# Shaping an antibody Fv against a Bacilli cyclodeaminase/cyclohydrolase

A glutamate on a helix stood out at this site, meeting an amide, an aromatic ring and another acid from the starting antibody. It belonged to the target, a cyclodeaminase/cyclohydrolase family protein from Bacilli. All structures here were modelled, and all effects on binding were predicted from them rather than measured.

Target sequence: MHAESARLQESLLAAIDKDTEAFNLVSAVFDMPKETEEDKAARREAMQNALKEATKSPYGMMEDILAALQTTQKAVGKSNTNAASDLGVAALNLKAGLQGAWLNVLINLSGVKDEAFVADYRSKGEELLQKGCSLADEIYQEILKVV

Starting Fv: VH: DVQLQESGPSLVKPSQTLSLTCSVTGDSITSNKWSWIRKFPGNRLEYMGYVSYVGLAYYNPSLKSRISITRDTSKNQYYLDLNSVTTEDTATYYCANQNFDYWGQGTLVTVSA VL: DIVLTQSPATLSVTPGNSVSLSCRASQSVGMNVHWYQQKSHESPRLLIKYAFMRESGIPSRFSGSGSGTDFTLSINSVETEDFGMYFCQQRDSKPPTFGGGTKLEIK

The two are predicted to dock like this:
């Protein structure tokens, strides 16, 4: 139903907006002492840890979205024509959510100095992005054939 | 402002399915991950799993073949089903949100013949 | 699973004194450790998130520190309302896991 697809879109947008814990952690680090060289070093280390945490949250959302697309794919061909359009809209909404989560990963990675961490999350995230976008497009094209 | 409330039977017989409901107010069930946690006698806490904002579940591997976590978006509720219970499943069961800053009051479930 | 070891198991303290509770992880969890208080017949109450961030409404006598594998919850000038169970939790790796708890009791 179109109502379920619209609610899925609202739910994804609300979930993205509610990922404020990583921002709050980064903000709290800005308030740490910065008077001595020891203070400055501790603050830099805390900021790196905070940015790593801020990366992991949207990355986890990308994993969840890919899993949802895989479930949506299994439903293709098992529904009547009325339900088929809902699957197509869901796939498009999930793709948008996936791309939005990827942008959040990239924003946080830009401040991370740990090159191994950056390379790992960039590689894993690009793989999730490619798989998810391809799957969403495939679902949408299959639905176009039957509506 | 978010509130969670567990409900369900307080006594379940061995080999049956333990079924619990968490009612959520002050937030949409589709905008968060919603978890089940249990506390055994002796104060050991165990994370059981969640249902995500897209309706998919994660389960602790220790429970994987016995557990099901689902939701009903029209009722703003999510559910725990734990199959084939034994007395070792006697615990207080809690529902909680993604960041664990909101918990239900907990419901004691005793598994006994 | 990441094992969190809390020590001591029980800590007896006279109100007004300060205490520190330890949580050690079996592998690095960065700063992704969170502390909870649970009094008898109540739900866990979030105190500290991400090792050092005090939750809104938590008194300033509670503080947290640590990173990697070693974490500490400190309570300066313990009050009678502070007695109860304290748990640490990691959320760095699935499944999230909890420590075995420290009971804070009146001496």
């Amino acid at each position: 139903m179109h109502a379920e697809s619209a609610r899925l879109q609202e739910s994804l947008l609300a979930a993205i907006d509610k990922d404020t814990e990583a921002f709050n952690l980064v903000s709290a680090v800005f308030d740490m002492p910065k008077e001595t060289e020891e203070d400055k070093a501790a603050r830099r280390e805390a900021m790196q840890n905070a940015l790593k945490e801020a990366t992991k949250s949207p990355y986890g959302m990308m994993e969840d979205i890919l899993a949802a697309l895989q479930t949506t794919q299994k439903a293709v061909g098992k529904s009547n024509t009325n339900a088929a359009s809902d699957l197509g809209v869901a796939a498009l909404n999930l793709k948008a959510g996936l791309q939005g989560a990827w942008l959040n990963v990239l924003i946080n990675l830009s401040g991370v100095k740990d090159e191994a961490f950056v390379a790992d999350y960039r590689s894993k995230g690009e793989e999730l992005l490619q798989k998810g976008c391809s799957l969403a497009d495939e679902i949408y094209q299959e639905i176009l054939k039957v509506v | 402002d978010v509130q969670l409330q567990e409900s369900g039977p307080s006594l379940v017989k061995p080999s049956q399915t333990l079924s619990l409901t968490c009612s959520v107010t002050g937030d949409s069930i589709t905008s968060n991950k919603w978890s089940w946690i249990r506390k055994f006698p002796g104060n050991r806490l165990e994370y059981m799993g969640y249902v995500s904002y897209v309706g998919l579940a994660y389960y602790n591997p220790s429970l994987k073949s016995r557990i099901s976590i689902t939701r009903d978006t029209s009722k703003n509720q999510y559910y725990l089903d734990l199959n084939s219970v034994t007395t070792e499943d006697t615990a207080t069961y809690y529902c909680a949100n993604q960041n664990f800053d909101y918990w239900g009051q907990g419901t004691l479930v005793t598994v006994s013949a | 699973d990441i094992v969190l070891t809390q020590s001591p198991a029980t800590l007896s303290v006279t109100p007004g004194n300060s205490v520190s509770l330890s949580c050690r992880a079996s592998q690095s969890v960065g700063m992704n450790v969170h502390w909870y208080q649970q009094k008898s017949h109540e739900s866990p109450r979030l105190l500290i998130k991400y090792a050092f961030m005090r939750e809104s409404g938590i008194p300033s006598r509670f503080s947290g520190s640590g990173s990697g594998t070693d974490f500490t919850l400190s309570i300066n000038s313990v009050e009678t309302e502070d007695f109860g169970m304290y748990f640490c939790q990691q959320r760095d790796s699935k499944p999230p896991t909890f420590g075995g708890g420290t009971k804070l009791e009146i001496k």

HC and LC mark the binder's heavy and light chains, each numbered sequentially. Broadly, LC covered that glutamate, target Glu53, along with target Glu21 and Leu25, while HC lay over target Leu12 and Asp64.

## HC p.Thr30Ser and LC p.Asn32Leu

HC Thr30 in CDR-H1 hydrogen-bonded to target Ser11, and LC Asn32 in CDR-L1 to target Glu53. With both swapped, the design came out far behind in the prediction. It could not be placed reliably on the target. Leucine may have crowded the glutamate, but neither swap was isolated, and both were dropped.

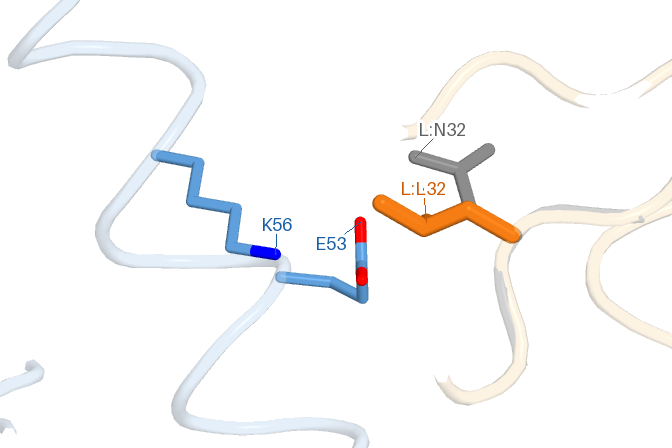
LC p.Asn32Leu is overlaid on the earlier pose, with the old side chain gray, the new one orange, and target Glu53 and Lys56 blue. Only one of the repeated predictions is pictured each time, with dashes for its possible hydrogen bonds; the discussion ignores those that don't recur across predictions.

## LC p.Asn32Ser

Serine shortened LC Asn32, the hydrogen-bond partner of target Glu53. The prediction was about level, so the starting Fv remained the working design. Serine only grazed Glu53, suggesting that the amide's bond was dispensable.

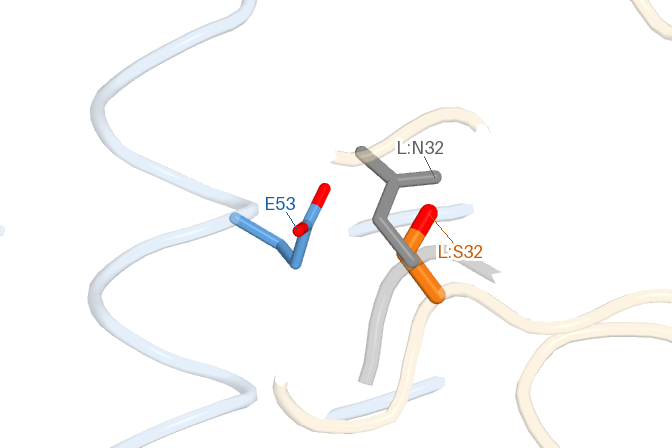
LC p.Asn32Ser is shown beside target Glu53.

## HC p.Tyr53Ile

HC Tyr53 in CDR-H2 rested against target Leu12, Ala15 and Met61. The isoleucine design was expected to bind about as well and was not kept. Isoleucine lost Met61 but retained the others, so an aliphatic group apparently sufficed on this nonpolar patch.

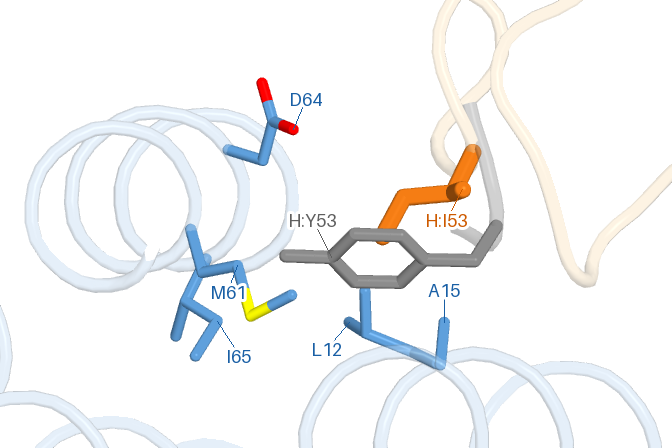
HC p.Tyr53Ile appears among target Leu12, Ala15, Met61, Asp64 and Ile65.

## LC p.Met53Lys

Lysine replaced LC Met53 in CDR-L2, which lay against target Asn24, Leu25 and Ala28. This design was expected to be a much weaker binder and was set aside. No dependable complex emerged, perhaps because the largely nonpolar patch could not repay the cost of stripping water from a charge.

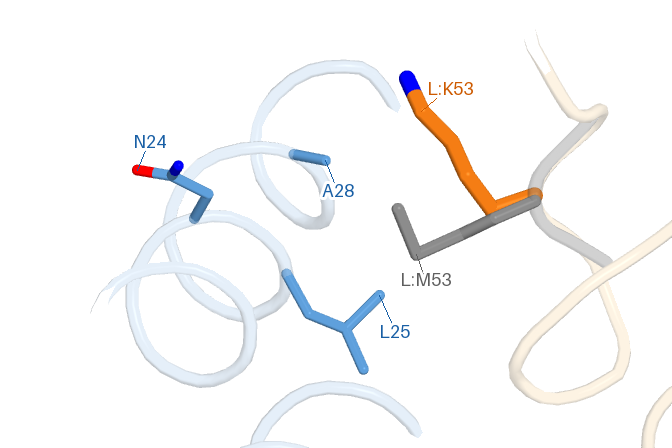
LC p.Met53Lys is drawn with target Asn24, Leu25 and Ala28.

## HC p.Ser31Ala

This swap removed the hydroxyl of HC Ser31, which touched target Lys18 from CDR-H1. The design came out roughly even in the prediction, and serine stayed. Alanine merely brushed target Ser11, Ala14, Ala15 and Lys18; the hydroxyl had probably contributed little.

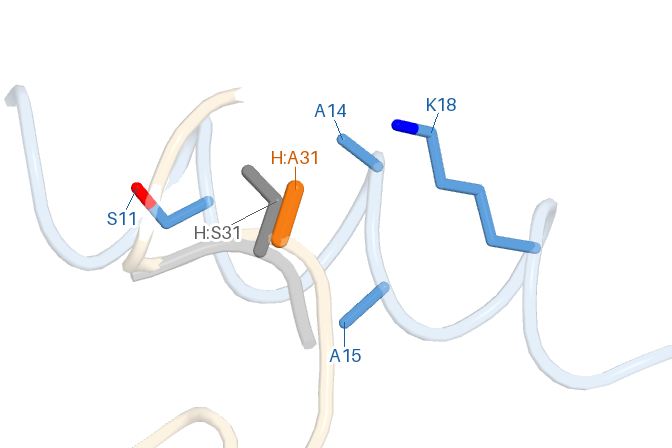
HC p.Ser31Ala is shown near target Ser11, Ala14, Ala15 and Lys18.

## LC p.Asp92Gly

LC Asp92 in CDR-L3 formed a salt bridge with target Lys56 but also sat near the like charge of target Glu53. With glycine, the design fell far behind in the prediction and was discarded. Its placement was uncertain. The bridge may have outweighed the repulsion, or glycine may have loosened the loop.

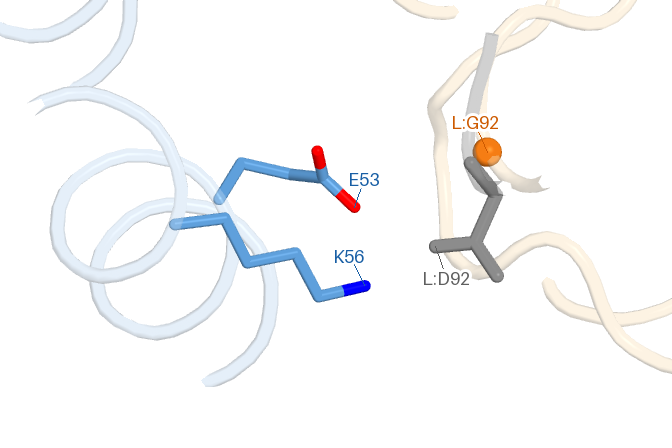
LC p.Asp92Gly appears with target Glu53 and Lys56.

## LC p.Asn32Arg

Arginine put a positive charge where LC Asn32 had bonded to target Glu53. The design was expected to be a far weaker binder, and asparagine stayed. The model settled on no trustworthy arrangement. Since serine had been tolerated, arginine was plausibly too large, despite its complementary charge.

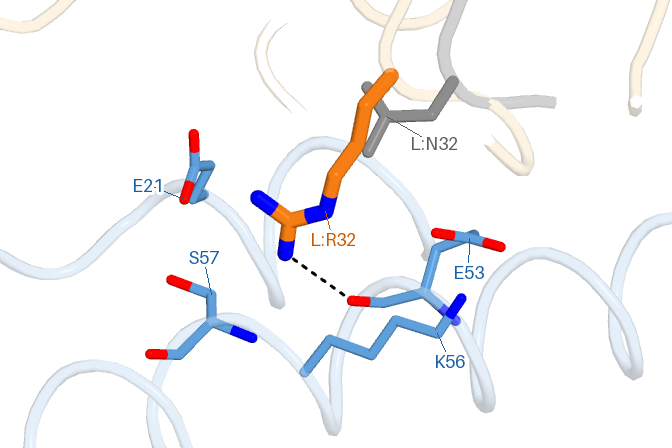
LC p.Asn32Arg is drawn among target Glu21, Glu53, Lys56 and Ser57.

## HC p.Thr30Arg and LC p.Phe52Tyr

HC Thr30 bonded to target Ser11, while LC Phe52 in CDR-L2 leaned on target Leu25 and Ala28. Enlarging both left the design far behind in the prediction, and neither swap was kept. Without a reliable structure, the cause stayed open: arginine's bulk and a hydroxyl on a nonpolar surface were both candidates.

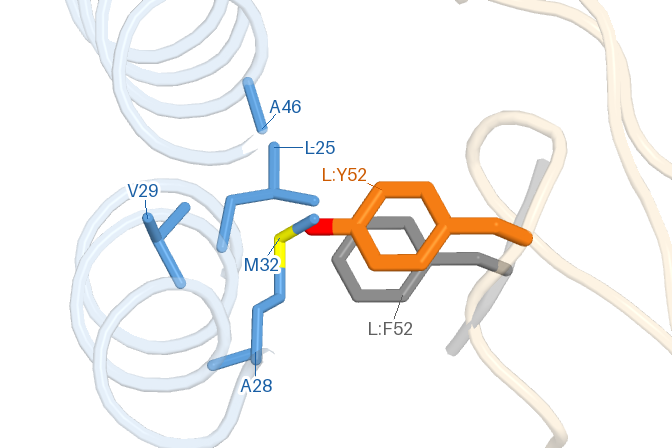
LC p.Phe52Tyr is shown with target Leu25, Ala28, Val29, Met32 and Ala46.

## HC p.Leu56Asp

Aspartate replaced HC Leu56 in CDR-H2, which contacted target Ala67 and Ala68. This design came out ahead in the prediction and became the working design. Aspartate kept only the Ala67 contact, which did not explain the gain. A compact polar group may simply have suited the position.

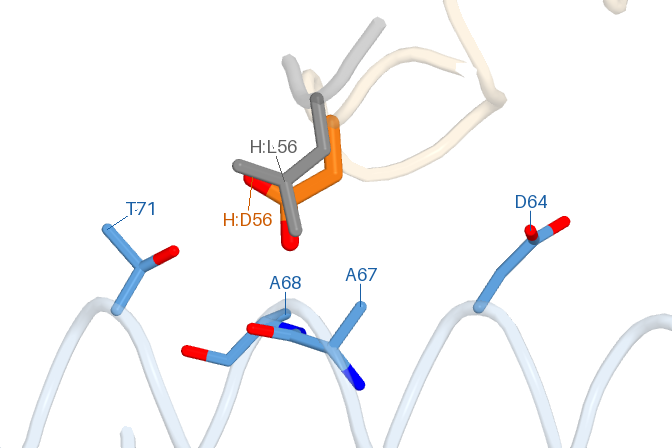
HC p.Leu56Asp appears beside target Asp64, Ala67, Ala68 and Thr71.

## HC p.Asp56Tyr and LC p.Phe52Ile

The new HC Asp56 touched target Ala67, and LC Phe52 still met target Leu25 and Ala28. With both swapped, the design was expected to be a weaker binder and was dropped. Tyrosine held Ala67, whereas isoleucine reached only Leu25. Either tyrosine's size or the lost packing could have been responsible.

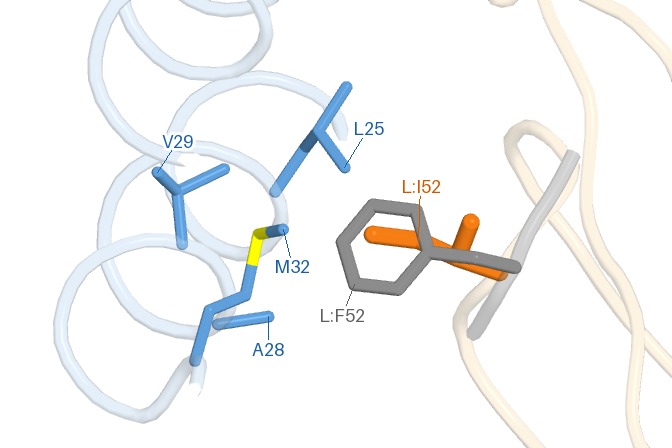
LC p.Phe52Ile is drawn with target Leu25, Ala28, Val29 and Met32.

## LC p.Gly30Leu and LC p.Asn32Ser

In CDR-L1, LC Gly30 scarcely reached target Asn49, and LC Asn32 bonded to target Glu53. The paired swaps came out ahead in the prediction and were carried forward. Leucine lay across target Asn49, Lys52, Glu53 and Lys56, while LC Ser32 and Met31 made backbone hydrogen bonds with Glu53. Because serine alone had changed little earlier, leucine probably drove the gain by covering the hydrocarbon stems of polar side chains, though the swaps may have cooperated.

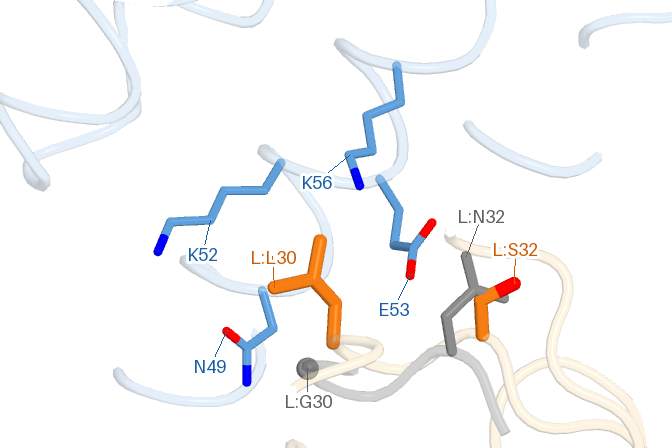
LC p.Gly30Leu and p.Asn32Ser are shown with target Asn49, Lys52, Glu53 and Lys56.

## HC p.Asp56Arg

HC Asp56 now touched target Ala67 and the similarly charged target Asp64. Reversing its charge put the design behind in the prediction, so aspartate stayed. Arginine did form a salt bridge with Asp64, but HC Tyr50 lost its hydrogen bond and packing there, and HC Val54 left target Leu12. Accommodating the long side chain seemingly cost more than the bridge and new contacts elsewhere returned.

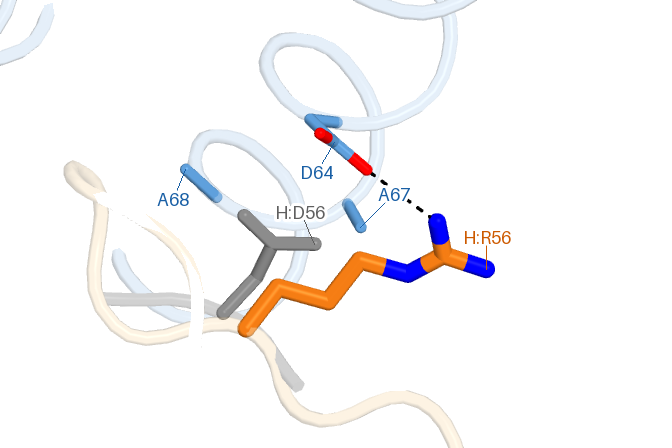
HC p.Asp56Arg appears near target Asp64, Ala67 and Ala68.

## HC p.Asn99Lys and LC p.Met53Leu

HC Asn99 in CDR-H3 rested on target Glu21, and LC Met53 on target Asn24, Leu25 and Ala28. The design with both swaps was expected to be a stronger binder and became the working design. Lysine formed a salt bridge with Glu21, and leucine retained Asn24 and Leu25. Elsewhere, CDR-H2 gained packing while some polar links vanished, including that between HC Asp27 and target Lys18. The new ion pair was a plausible cause, but neither swap was tested alone.

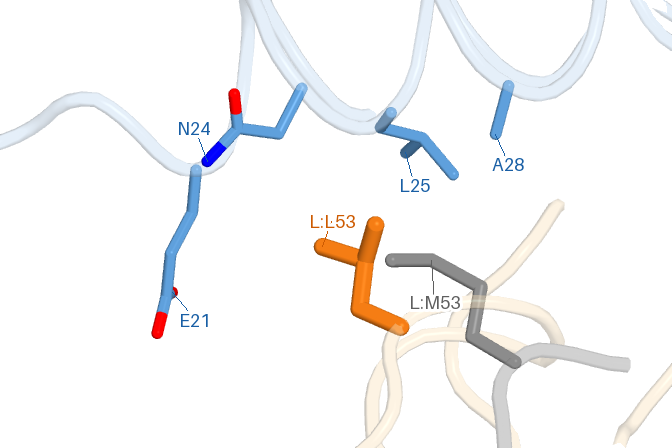
LC p.Met53Leu is drawn with target Glu21, Asn24, Leu25 and Ala28.

## LC p.Phe52Leu

LC Phe52 had by now shifted onto target Ala28 and Met32. With leucine there, the design came out ahead in the prediction and was kept. Leucine nestled against target Leu25, Ala28 and Val29, although HC Thr73 lost a hydrogen bond to target Glu4. Leucine's shape probably fitted this helical surface better than a flat ring.

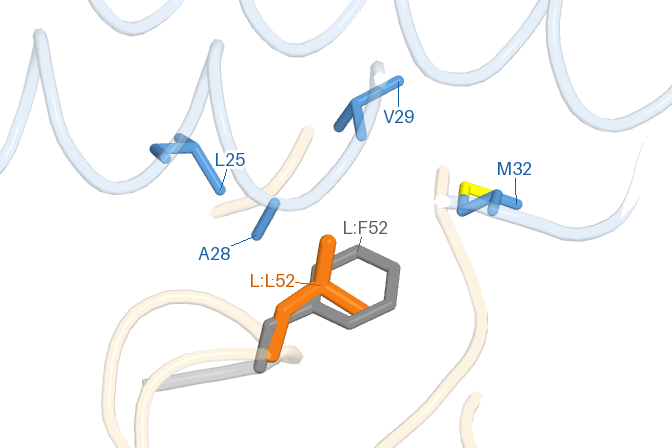
LC p.Phe52Leu is shown against target Leu25, Ala28, Val29 and Met32.

## The accumulated swaps

That last design was the best overall, far ahead of the start in the prediction. It carried HC p.Leu56Asp and p.Asn99Lys, with LC p.Gly30Leu, p.Asn32Ser, p.Phe52Leu and p.Met53Leu.

Final Fv: VH: DVQLQESGPSLVKPSQTLSLTCSVTGDSITSNKWSWIRKFPGNRLEYMGYVSYVGDAYYNPSLKSRISITRDTSKNQYYLDLNSVTTEDTATYYCANQKFDYWGQGTLVTVSA VL: DIVLTQSPATLSVTPGNSVSLSCRASQSVLMSVHWYQQKSHESPRLLIKYALLRESGIPSRFSGSGSGTDFTLSINSVETEDFGMYFCQQRDSKPPTFGGGTKLEIK

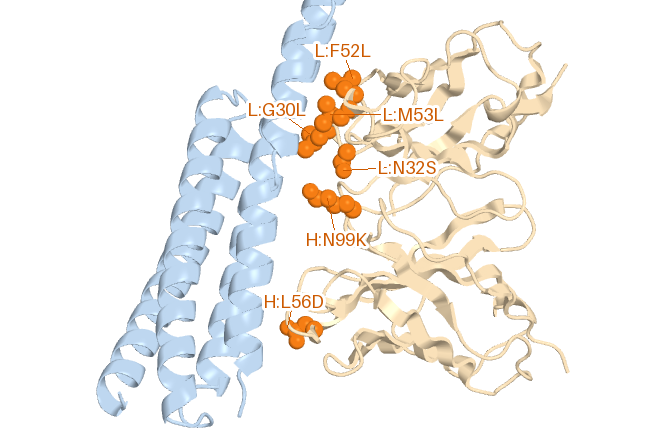
The final complex shows the target in pale blue and the binder in pale orange, with changed side chains as orange spheres.

## What the target wanted

The predictions favored nonpolar packing flanked by salt bridges. Leucines at LC 52 and 53 joined LC Tyr50 and Met31 around target Leu25, LC Leu30 covered target Asn49 and Lys52, and HC Tyr53 and Val54 met target Leu12 and Leu8. Lysines at HC 99 and LC 49 paired with target Glu21, HC Lys33 with target Asp64, and LC Asp92 with target Lys56.

Compact polar residues were favored at LC 32 and HC 56, where arginine fared worse despite neighboring target acids. The predictions also argued against lysine at LC 53 and glycine at LC 92 and, less certainly, against replacing HC Thr30, which was only ever changed alongside another swap.